# A nanobody against a STAS domain-containing protein

The target was a STAS domain-containing protein from Actinomycetes, and the binder was a 112-residue nanobody.

Target sequence: LVVYRYDSPLFFANAEDFLRRAEAAVAAAHHPVHWFLLNAEANVEVDLTAVDTLDLLRDRLAARGVEFTMARVKQDLHDQLAAAGFVDRVSEDRIFATLPTAVRAYAAWHREHLGGTPDGLPREILGP

Starting nanobody: EVQLVESGGGLVQAGGSLRLSCVASGIPIRIYIMAWYRQPPGNERDWVATILDEYTFYADSVKGRFTVSRDNAKNTLYLQMNSLEPEDTATYYCWDLNNRIWGQGTLVTVSS

A model of the two together, with the target as the first chain:
């Protein structure tokens, strides 16, 4: 699991910077990465170029066996992503209202596919 | 390069208080998940508290006595420890999930 936050708006002027930084965060991990979790708290809107970039990131992550997921997606952003068809492509069960909910979903996925509890996440967060 | 440096440990009498600090360098503390762990002498490292965005979580043994917080301007994670007991004696470590790094630890000794 890699949790990533981009502190600038997602639109055409910074889409390449976002893509580069997001891929770098995954590449810099000293452990196997199964989920990339975008904390979208600072990303209140997107344009079509940014949606294309999110799709490109998702495709490149999938090629590495990494699932794209999102948390803290505000209603306006969610509506824009849905209107662009992105919510359907990602699946609603990989877009989370909060970081704890996303982390719990990752733990359930990890238990099912890899067994055991994810490293560095205490059981109290994960729900016994 | 991300580094974590803990401080604020020391000797304190039972019932006393200490505040631990963990200063992060390399990246802003606000963009990752942080935790406190402790290792009692001769024992394994135990989870103490986690800060996850705006949410905080605590081990049952420290609930109501310990408070985790962060100061993004100072790039620092805190652990406020109140009503300290001899069982709280341990080396306290901060932990960063994304980079999978530990600090060096700070020793807390609680005397009876």
């Amino acid at each position: 699991l890699v949790v990533y936050r981009y502190d600038s708006p997602l639109f055409f002027a910074n889409a390449e910077d976002f893509l580069r930084r997001a891929e770098a965060a995954v590449a810099a991990a000293h452990h196997p990465v199964h989920w990339f979790l975008l904390n979208a708290e600072a990303n209140v809107e997107v344009d079509l170029t940014a949606v294309d970039t999110l799709d490109l990131l998702r495709d490149r992550l999938a090629a590495r066996g990494v699932e794209f997921t999102m948390a803290r997606v505000k209603q306006d952003l969610h509506d824009q992503l849905a209107a662009a068809g992105f919510v359907d492509r990602v699946s609603e069960d990989r877009i989370f209202a909060t970081l704890p909910t996303a982390v719990r979903a990752y733990a359930a996925w990890h238990r099912e596919h890899l067994g055991g509890t994810p490293d560095g996440l205490p059981r109290e967060i994960l729900g016994p | 390069e991300v580094q974590l440096v803990e401080s604020g440990g020391g000797l304190v009498q039972a019932g006393g208080s200490l505040r631990l600090s963990c200063v992060a360098s390399g990246i802003p503390i606000r963009i990752y998940i942080m935790a406190w762990y402790r290792q009692p002498p001769g024992n394994e490292r135990d989870w103490v508290a986690t800060i996850l965005d705006e949410y905080t979580f605590y081990a049952d043994s420290v609930k109501g006595r310990f408070t985790v917080s962060r100061d993004n301007a100072k790039n620092t994670l805190y652990l406020q420890m109140n009503s300290l007991e001899p069982e709280d004696t341990a080396t306290y470590y901060c932990w960063d999930l994304n980079n999978r790094i530990w600090g060096q630890g700070t020793l807390v000794t609680v005397s009876s």

Residues are numbered sequentially along each chain, without an antibody numbering scheme. All structures and binding changes described here were predicted by computation, and none was observed in an experiment.

In the starting design, the nanobody's CDR2 lay across a mostly nonpolar patch of the target. Leu52, Tyr55 and Phe57 together covered target Thr98, Leu99, Pro100 and Val103, while Asp53 and Glu54 formed salt bridges with target Arg72. Binder Trp47, Thr50 and Phe57 met the target's C-terminal stretch from Pro122 to Ile125. CDR3 touched target Gly120, Leu121, Val3 and His31, and CDR1 sat beside the target's N-terminal residues.

Each mutant was made from the best design so far, the incumbent, and compared with it.

## The target's two termini and the loops facing them

The first mutant combined I31V and T50R and was predicted to impair binding. Binder Ile31 in CDR1 had rested against target Arg5, and Thr50 in CDR2 against target Ile125. The mutant could not be placed reliably, so its contacts were unknown. A long, charged arginine may fit poorly beside an isoleucine, but the shortening at position 31 could also have mattered.

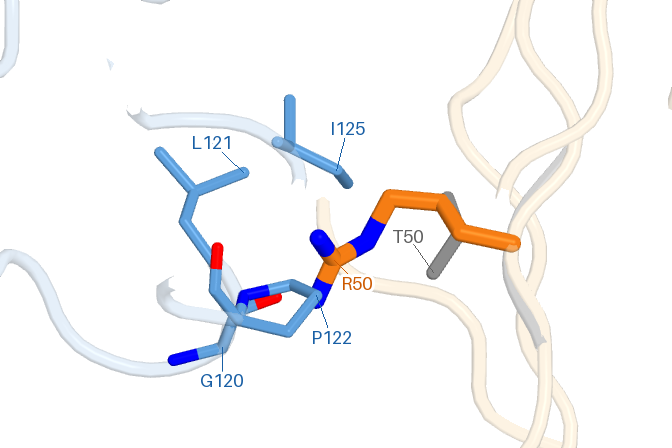
T50R, with the mutant laid onto the earlier pose near target Gly120, Leu121, Pro122 and Ile125; in close-ups the old side chain is gray, the new one orange and target residues blue. These views use one predicted model apiece and draw its polar contacts as dashes; some don't hold up in repeat predictions, and the text doesn't count them.

With L97F in CDR3, computed binding went up sharply. The leucine had touched target Gly120 and Leu121, and the phenylalanine kept both while also reaching target Leu1. The broader ring probably filled more of the nonpolar space between the target's two termini, where a glycine leaves the backbone open to close approach. This mutant became the incumbent.

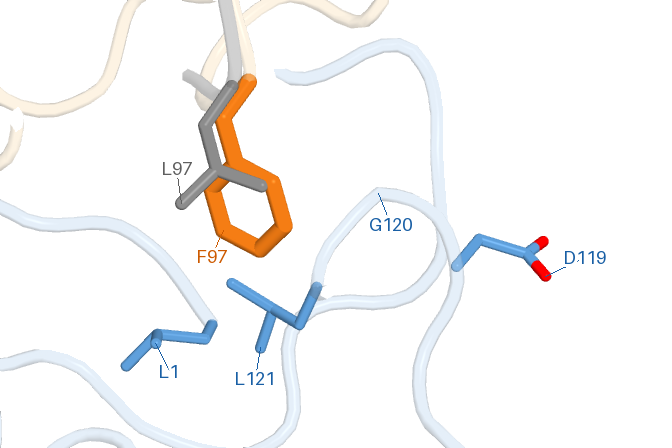
L97F beside target Leu1, Asp119, Gly120 and Leu121.

Y32F, I33P and L52W together were predicted to be severely damaging. In CDR1, Tyr32 had lain along target Val3, Tyr4 and Arg5, hydrogen bonding to the Arg5 backbone, and Ile33 had touched Val3. In CDR2, Leu52 had nestled against target Leu99, Pro100 and Val103. No dependable complex emerged. The lost hydroxyl, the backbone constraint of proline and the bulk of tryptophan were all possible causes.

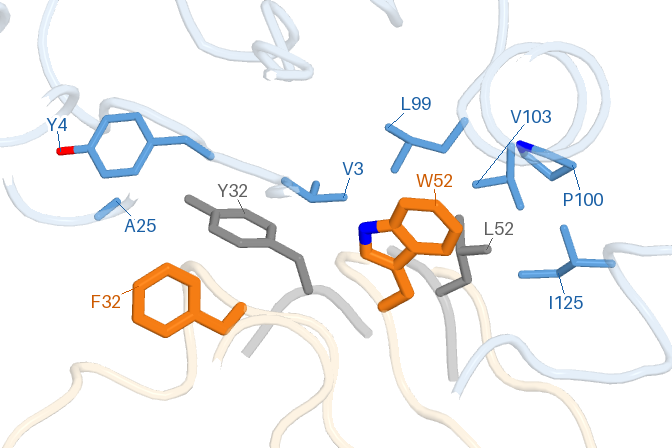
L52W and Y32F among target Val3, Tyr4, Leu99, Pro100 and Val103.

N99H in CDR3 was predicted to be tolerated, with essentially no change in binding. Asparagine and histidine alike only grazed target Ala28 and His30, suggesting that this position contributed little to the interface. The incumbent kept Asn99.

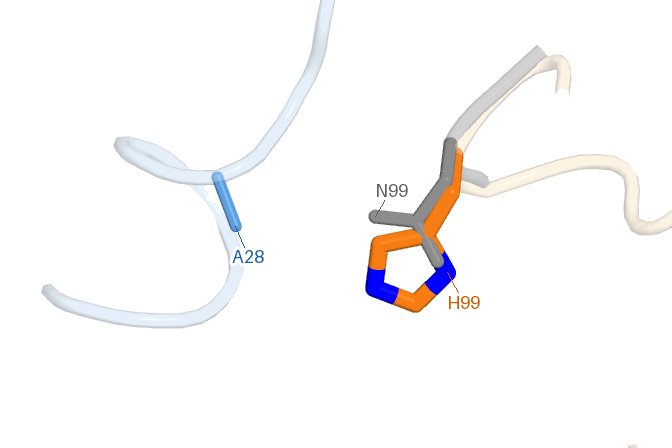
N99H near target Ala28.

## CDR2 and its neighbors around target Pro100 and Arg72

A mutant carrying P28T, I29G and F57W was expected to reduce affinity. The two CDR1 positions had no consistent target contact before or after, and Trp57 met target Pro100 and Ile125 as the phenylalanine had. Elsewhere, binder Arg30 gained contact with target Arg5, and Ile33 with target Leu121. However, binder Trp47 lost target Ile125, Leu52 lost Val103, and Asn98 lost Val2, suggesting that the nanobody had settled slightly differently.

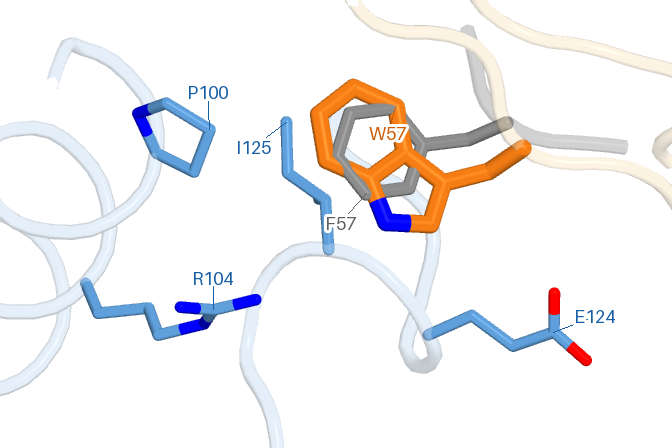
F57W with target Pro100, Arg104, Glu124 and Ile125.

P28T and F57W, this time without I29G, were also computed to be unfavorable, so the glycine was not needed for a decline. Position 28 stayed clear of the target, and Trp57 again touched target Pro100 and Ile125. Binder Trp47 once more lost Ile125, hinting that the larger ring disturbed the fit around that residue.

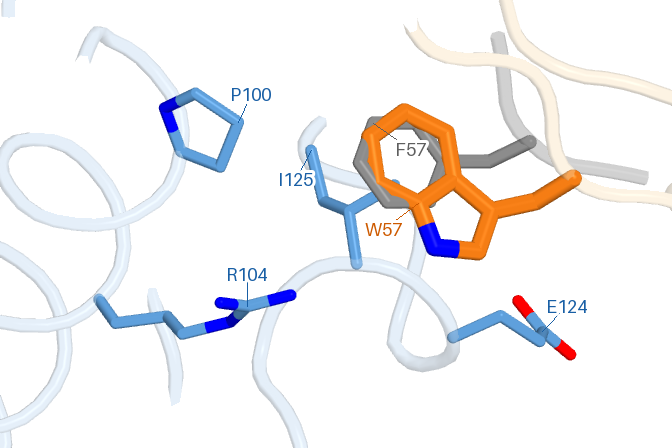
F57W beside target Pro100 and Ile125, with Arg104 and Glu124 also drawn.

Computed binding went down steeply with D53Q and F57I. Binder Asp53 had paired with target Arg72 and touched Leu99, although it also sat near the like-charged Glu41. Glutamine removed the charge needed for that salt bridge, while isoleucine removed the ring that had met target Pro100 and Ile125. The mutant's position was too uncertain to show which loss mattered more.

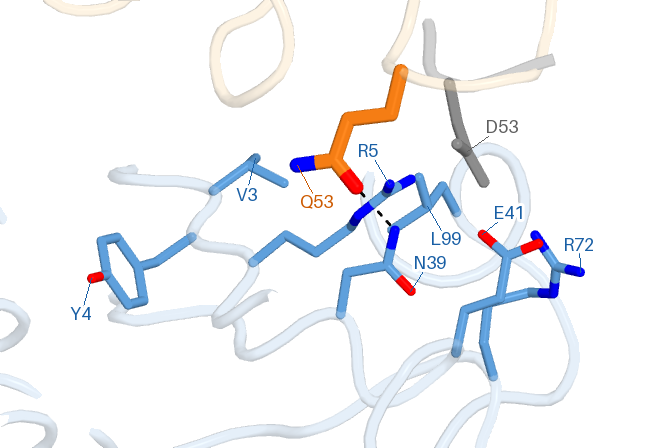
D53Q near target Arg5, Asn39, Glu41, Arg72 and Leu99.

I33W with Y55T was predicted to impair binding greatly. Binder Ile33 had contacted target Val3, and Tyr55 had covered target Thr98 and Pro100. No reliable binding geometry was found. Tryptophan may have crowded the strand carrying Val3, and threonine could hardly supply the flat face that an aromatic ring offers a proline.

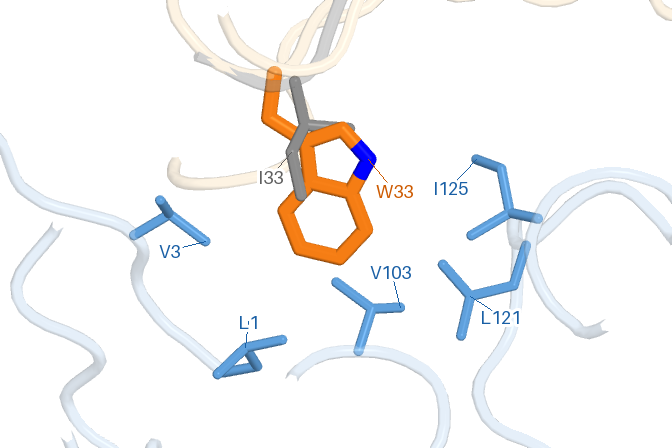
I33W among target Leu1, Val3, Val103, Leu121 and Ile125.

The pair D53N and N98D was computed to be highly unfavorable. Binder Asp53 had formed its salt bridge with target Arg72, while Asn98 had touched target Val2 and Val3 and hydrogen bonded to the Val3 backbone. The mutant lacked a trustworthy pose. Both replacements preserved shape, which pointed toward chemistry: position 53 lost its charge, and position 98 traded a hydrogen-bond donor for a charge beside nonpolar residues.

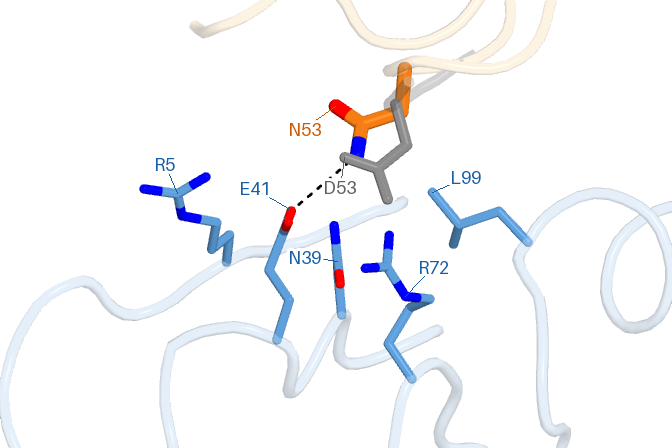
D53N with target Arg5, Asn39, Glu41, Arg72 and Leu99.

## The polar positions of CDR2 and CDR3

D53L, N98L and R100L together were expected to reduce affinity drastically. The original side chains had supplied the salt bridge to target Arg72, the hydrogen bond to the Val3 backbone and a contact with target His31, respectively. Leucine can provide neither charge nor side-chain hydrogen bonds. With the complex left unresolved, no single replacement could be blamed.

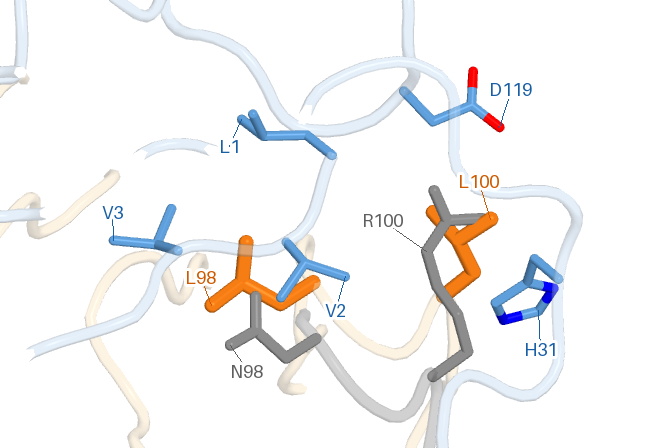
N98L and R100L near target Leu1, Val2, Val3, His31 and Asp119.

The combination of D53E, Y55S and R100Y was predicted to be damaging. Binder Glu53 retained the aspartate's contacts, including the Arg72 salt bridge. Tyr100 kept target His31 and added contact with Asp119, including a hydrogen bond to its backbone. Ser55, however, no longer held target Thr98 or Pro100, and binder Trp47 lost Ile125. The missing ring at position 55 was a plausible cause, though it was not tested alone.

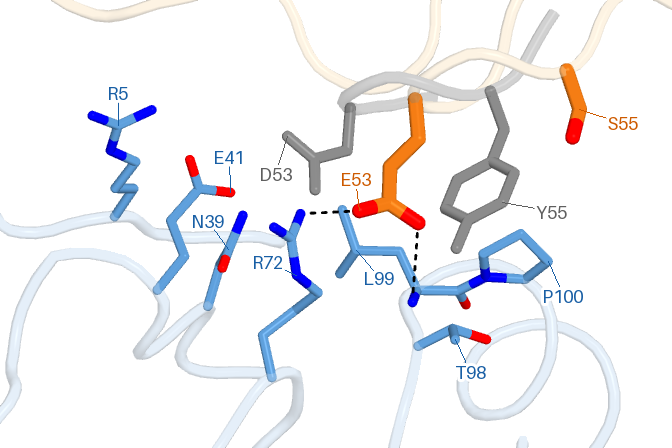
D53E and Y55S with target Glu41, Arg72, Thr98, Leu99 and Pro100.

R100L by itself sent computed binding far down. The leucine still touched target His31, and binder Phe97 gained target Pro118 and Asp119, while Trp47 lost target Ile125 and Asn98 lost Val2. These modest shifts did not explain so large a decline. The arginine's charge or reach may have helped position CDR3.

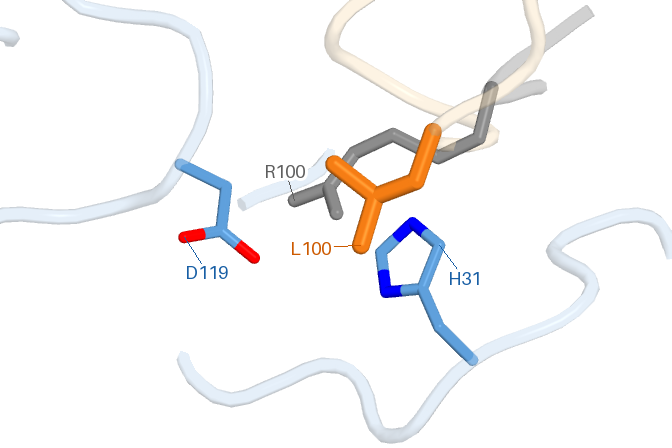
R100L beside target His31 and Asp119.

## CDR1 and the aromatic position in CDR2

P28T alone was predicted to be tolerated, leaving binding about level, and it was not carried forward. Neither proline nor threonine made a lasting target contact. This implicated F57W in the earlier decline of the P28T and F57W pair.

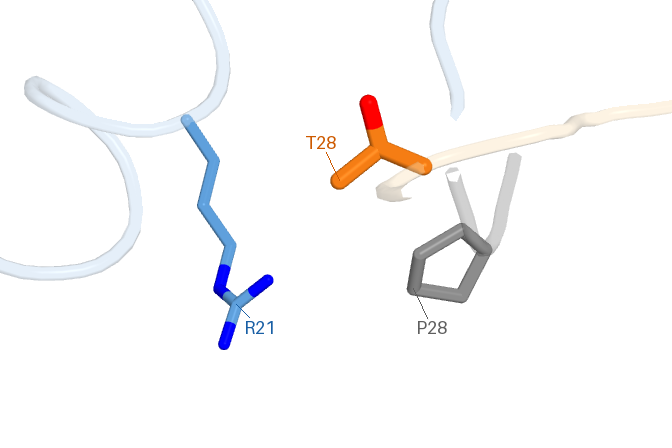
P28T near target Arg21.

F57E was predicted to be very damaging. Binder Phe57 had rested against target Pro100 and Ile125, and the mutant had no credible placement. Glutamate probably suited that nonpolar surface poorly, since burying a charge without a partner is costly.

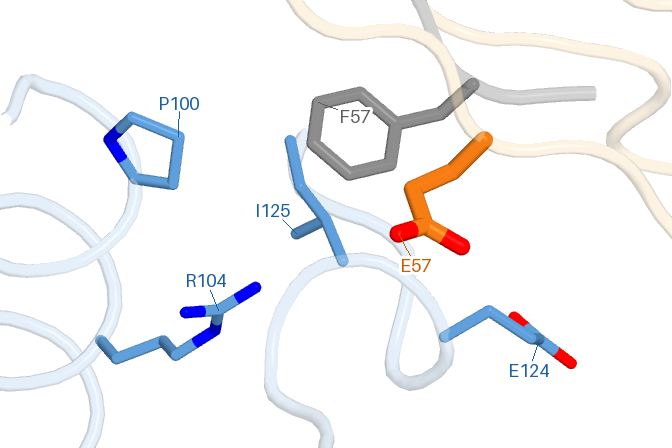
F57E with target Pro100, Arg104, Glu124 and Ile125.

Three CDR1 replacements, I29G, R30G and Y32D, were together predicted to improve binding. Binder Ile29 had made no regular contact, whereas Gly29 formed a backbone-to-backbone hydrogen bond with target Arg5. Gly30 gave up the arginine's salt bridge with target Asp7. Asp32 lost the tyrosine's contact with target Tyr4 and its hydrogen bond to the Arg5 backbone, but it still touched Val3 and Arg5, formed a salt bridge with Arg5 and hydrogen bonded to target Asn39. Binder Pro28 also reached target Ala25.

The flexible glycines may have let the loop settle closer while the aspartate complemented the arginine's charge, although their contributions were not separated. All three replacements passed into the new incumbent.

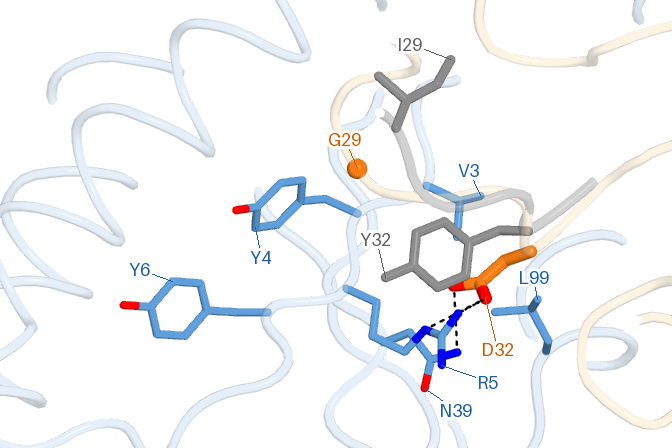
Y32D and I29G beside target Val3, Tyr4, Arg5, Tyr6 and Asn39.

On this background, F57W alone was expected to reduce affinity substantially. The nanobody adopted a different pose. Where Phe57 had met target Pro100 and Ile125, Trp57 lay against Thr117, Gly120 and Leu121 and hydrogen bonded to the Pro118 backbone. The larger ring seemed to be a poor match for the original site, and its new contacts did not compensate.

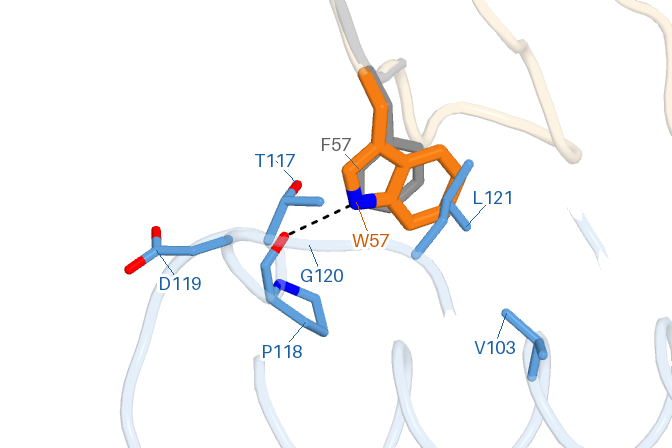
F57W, with the old binder laid onto the new pose, near target Thr117, Pro118, Gly120 and Leu121.

D32Y with N98L was computed to be unfavorable. The restored Tyr32 touched target Val3 and Leu99 and kept the hydrogen bond to Asn39, but the salt bridge with Arg5 was gone. Leu98 touched target Leu1 and Val3, losing Val2 and the asparagine's hydrogen bonds to Val3 and His31. Binder Phe97 gained target Pro118 and Asp119, while Pro28 lost Ala25, Gly29 lost its Arg5 bond and Ile33 lost Val3. The added nonpolar contact apparently could not replace the polar interactions around the target's N-terminal strand.

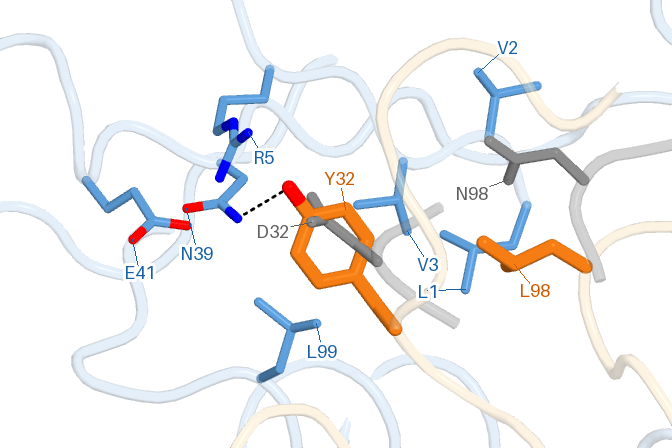
D32Y and N98L among target Leu1, Val2, Val3, Arg5, Asn39 and Leu99.

P28T together with I33L was predicted to be advantageous. Binder Pro28 had by then been resting on target Ala25 and Ala28, whereas Thr28 only brushed Tyr4, Arg21, Ala24 and Ala25. Leu33 contacted target Val3 as the isoleucine had. Binder Asp32 lost Val3, while Asp53 gained a hydrogen bond to target Asn39 and no longer sat close to Glu41.

A better setting for Asp53 may have accounted for the gain. P28T had been neutral only in a different CDR1, so the credit could not go to I33L alone. Both replacements were carried forward.

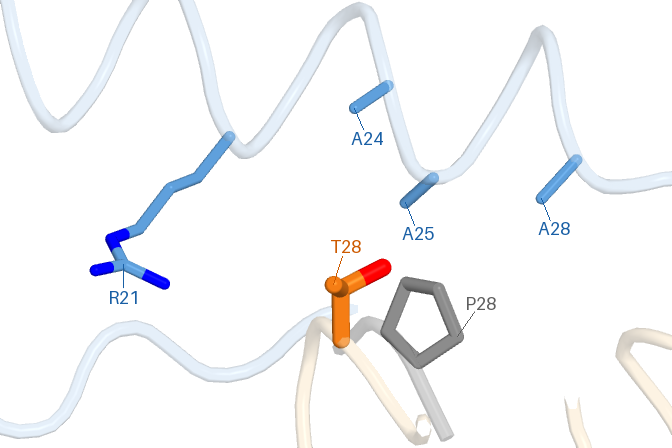
P28T near target Arg21, Ala24, Ala25 and Ala28.

When F57W was introduced into this incumbent, computed binding fell a long way. Phe57 had contacted target Ile125, but Trp57 instead touched Leu121 and hydrogen bonded to the Pro118 backbone. Binder Thr50 also lost Ile125, Asp32 lost its close contact with target Arg5, and Asp53 lost a salt bridge it had been making with Arg5. The extra bulk appeared to disturb the interface well beyond position 57.

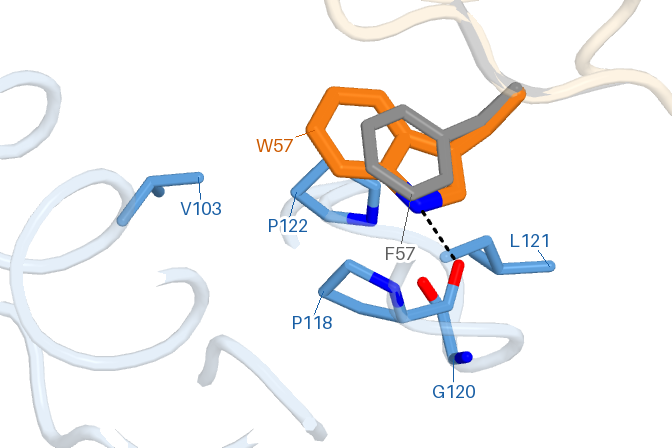
F57W, with the old binder laid onto the new pose, beside target Pro118, Gly120, Leu121 and Pro122.

## The resulting interface

The best design overall carried P28T, I29G, R30G, Y32D, I33L and L97F. It was predicted to bind far better than the starting nanobody, and its interface was modelled with confidence.

Final nanobody: EVQLVESGGGLVQAGGSLRLSCVASGITGGIDLMAWYRQPPGNERDWVATILDEYTFYADSVKGRFTVSRDNAKNTLYLQMNSLEPEDTATYYCWDFNNRIWGQGTLVTVSS

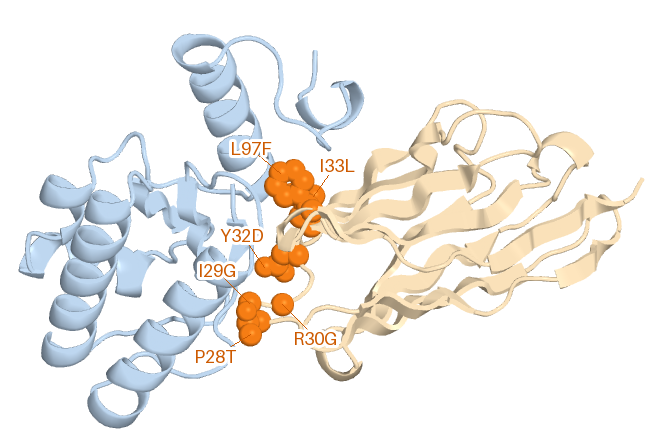
The whole final complex, with the target pale blue, the binder pale orange and the side chains that differ from the start as orange spheres.

Against this target, the predictions favored well-fitted nonpolar side chains around the C-terminal stretch and the Pro100 helix. The clearest gain came from binder Phe97, spanning target Leu1, Gly120 and Leu121. Phenylalanine was also preferred at position 57, against target Ile125. Binder Trp47, Thr50, Leu52, Tyr55 and Trp95 completed this surface, although none was tested alone.

On the polar side, the predictions favored acidic residues facing the target's arginines: binder Asp32 with Arg5, Asp53 with Arg5 and Arg72, and Glu54 with Arg72. Both aspartates also hydrogen bonded to target Asn39. Framework Arg70 remained near the like-charged Arg5, and replacing it was not explored. Around the N-terminal strand, the favored arrangement had a glycine-rich CDR1 bonding through Gly29 to Arg5, Leu33 against Val3, and Asn98 bonding to the Val3 backbone, with binder Arg100 resting on target His31.

The predictions argued most directly against tryptophan or glutamate at position 57 and leucine at position 100. On weaker evidence from combined replacements, they also favored keeping the charge at 53, the ring at 55 and the amide at 98, and avoiding proline or tryptophan at 33.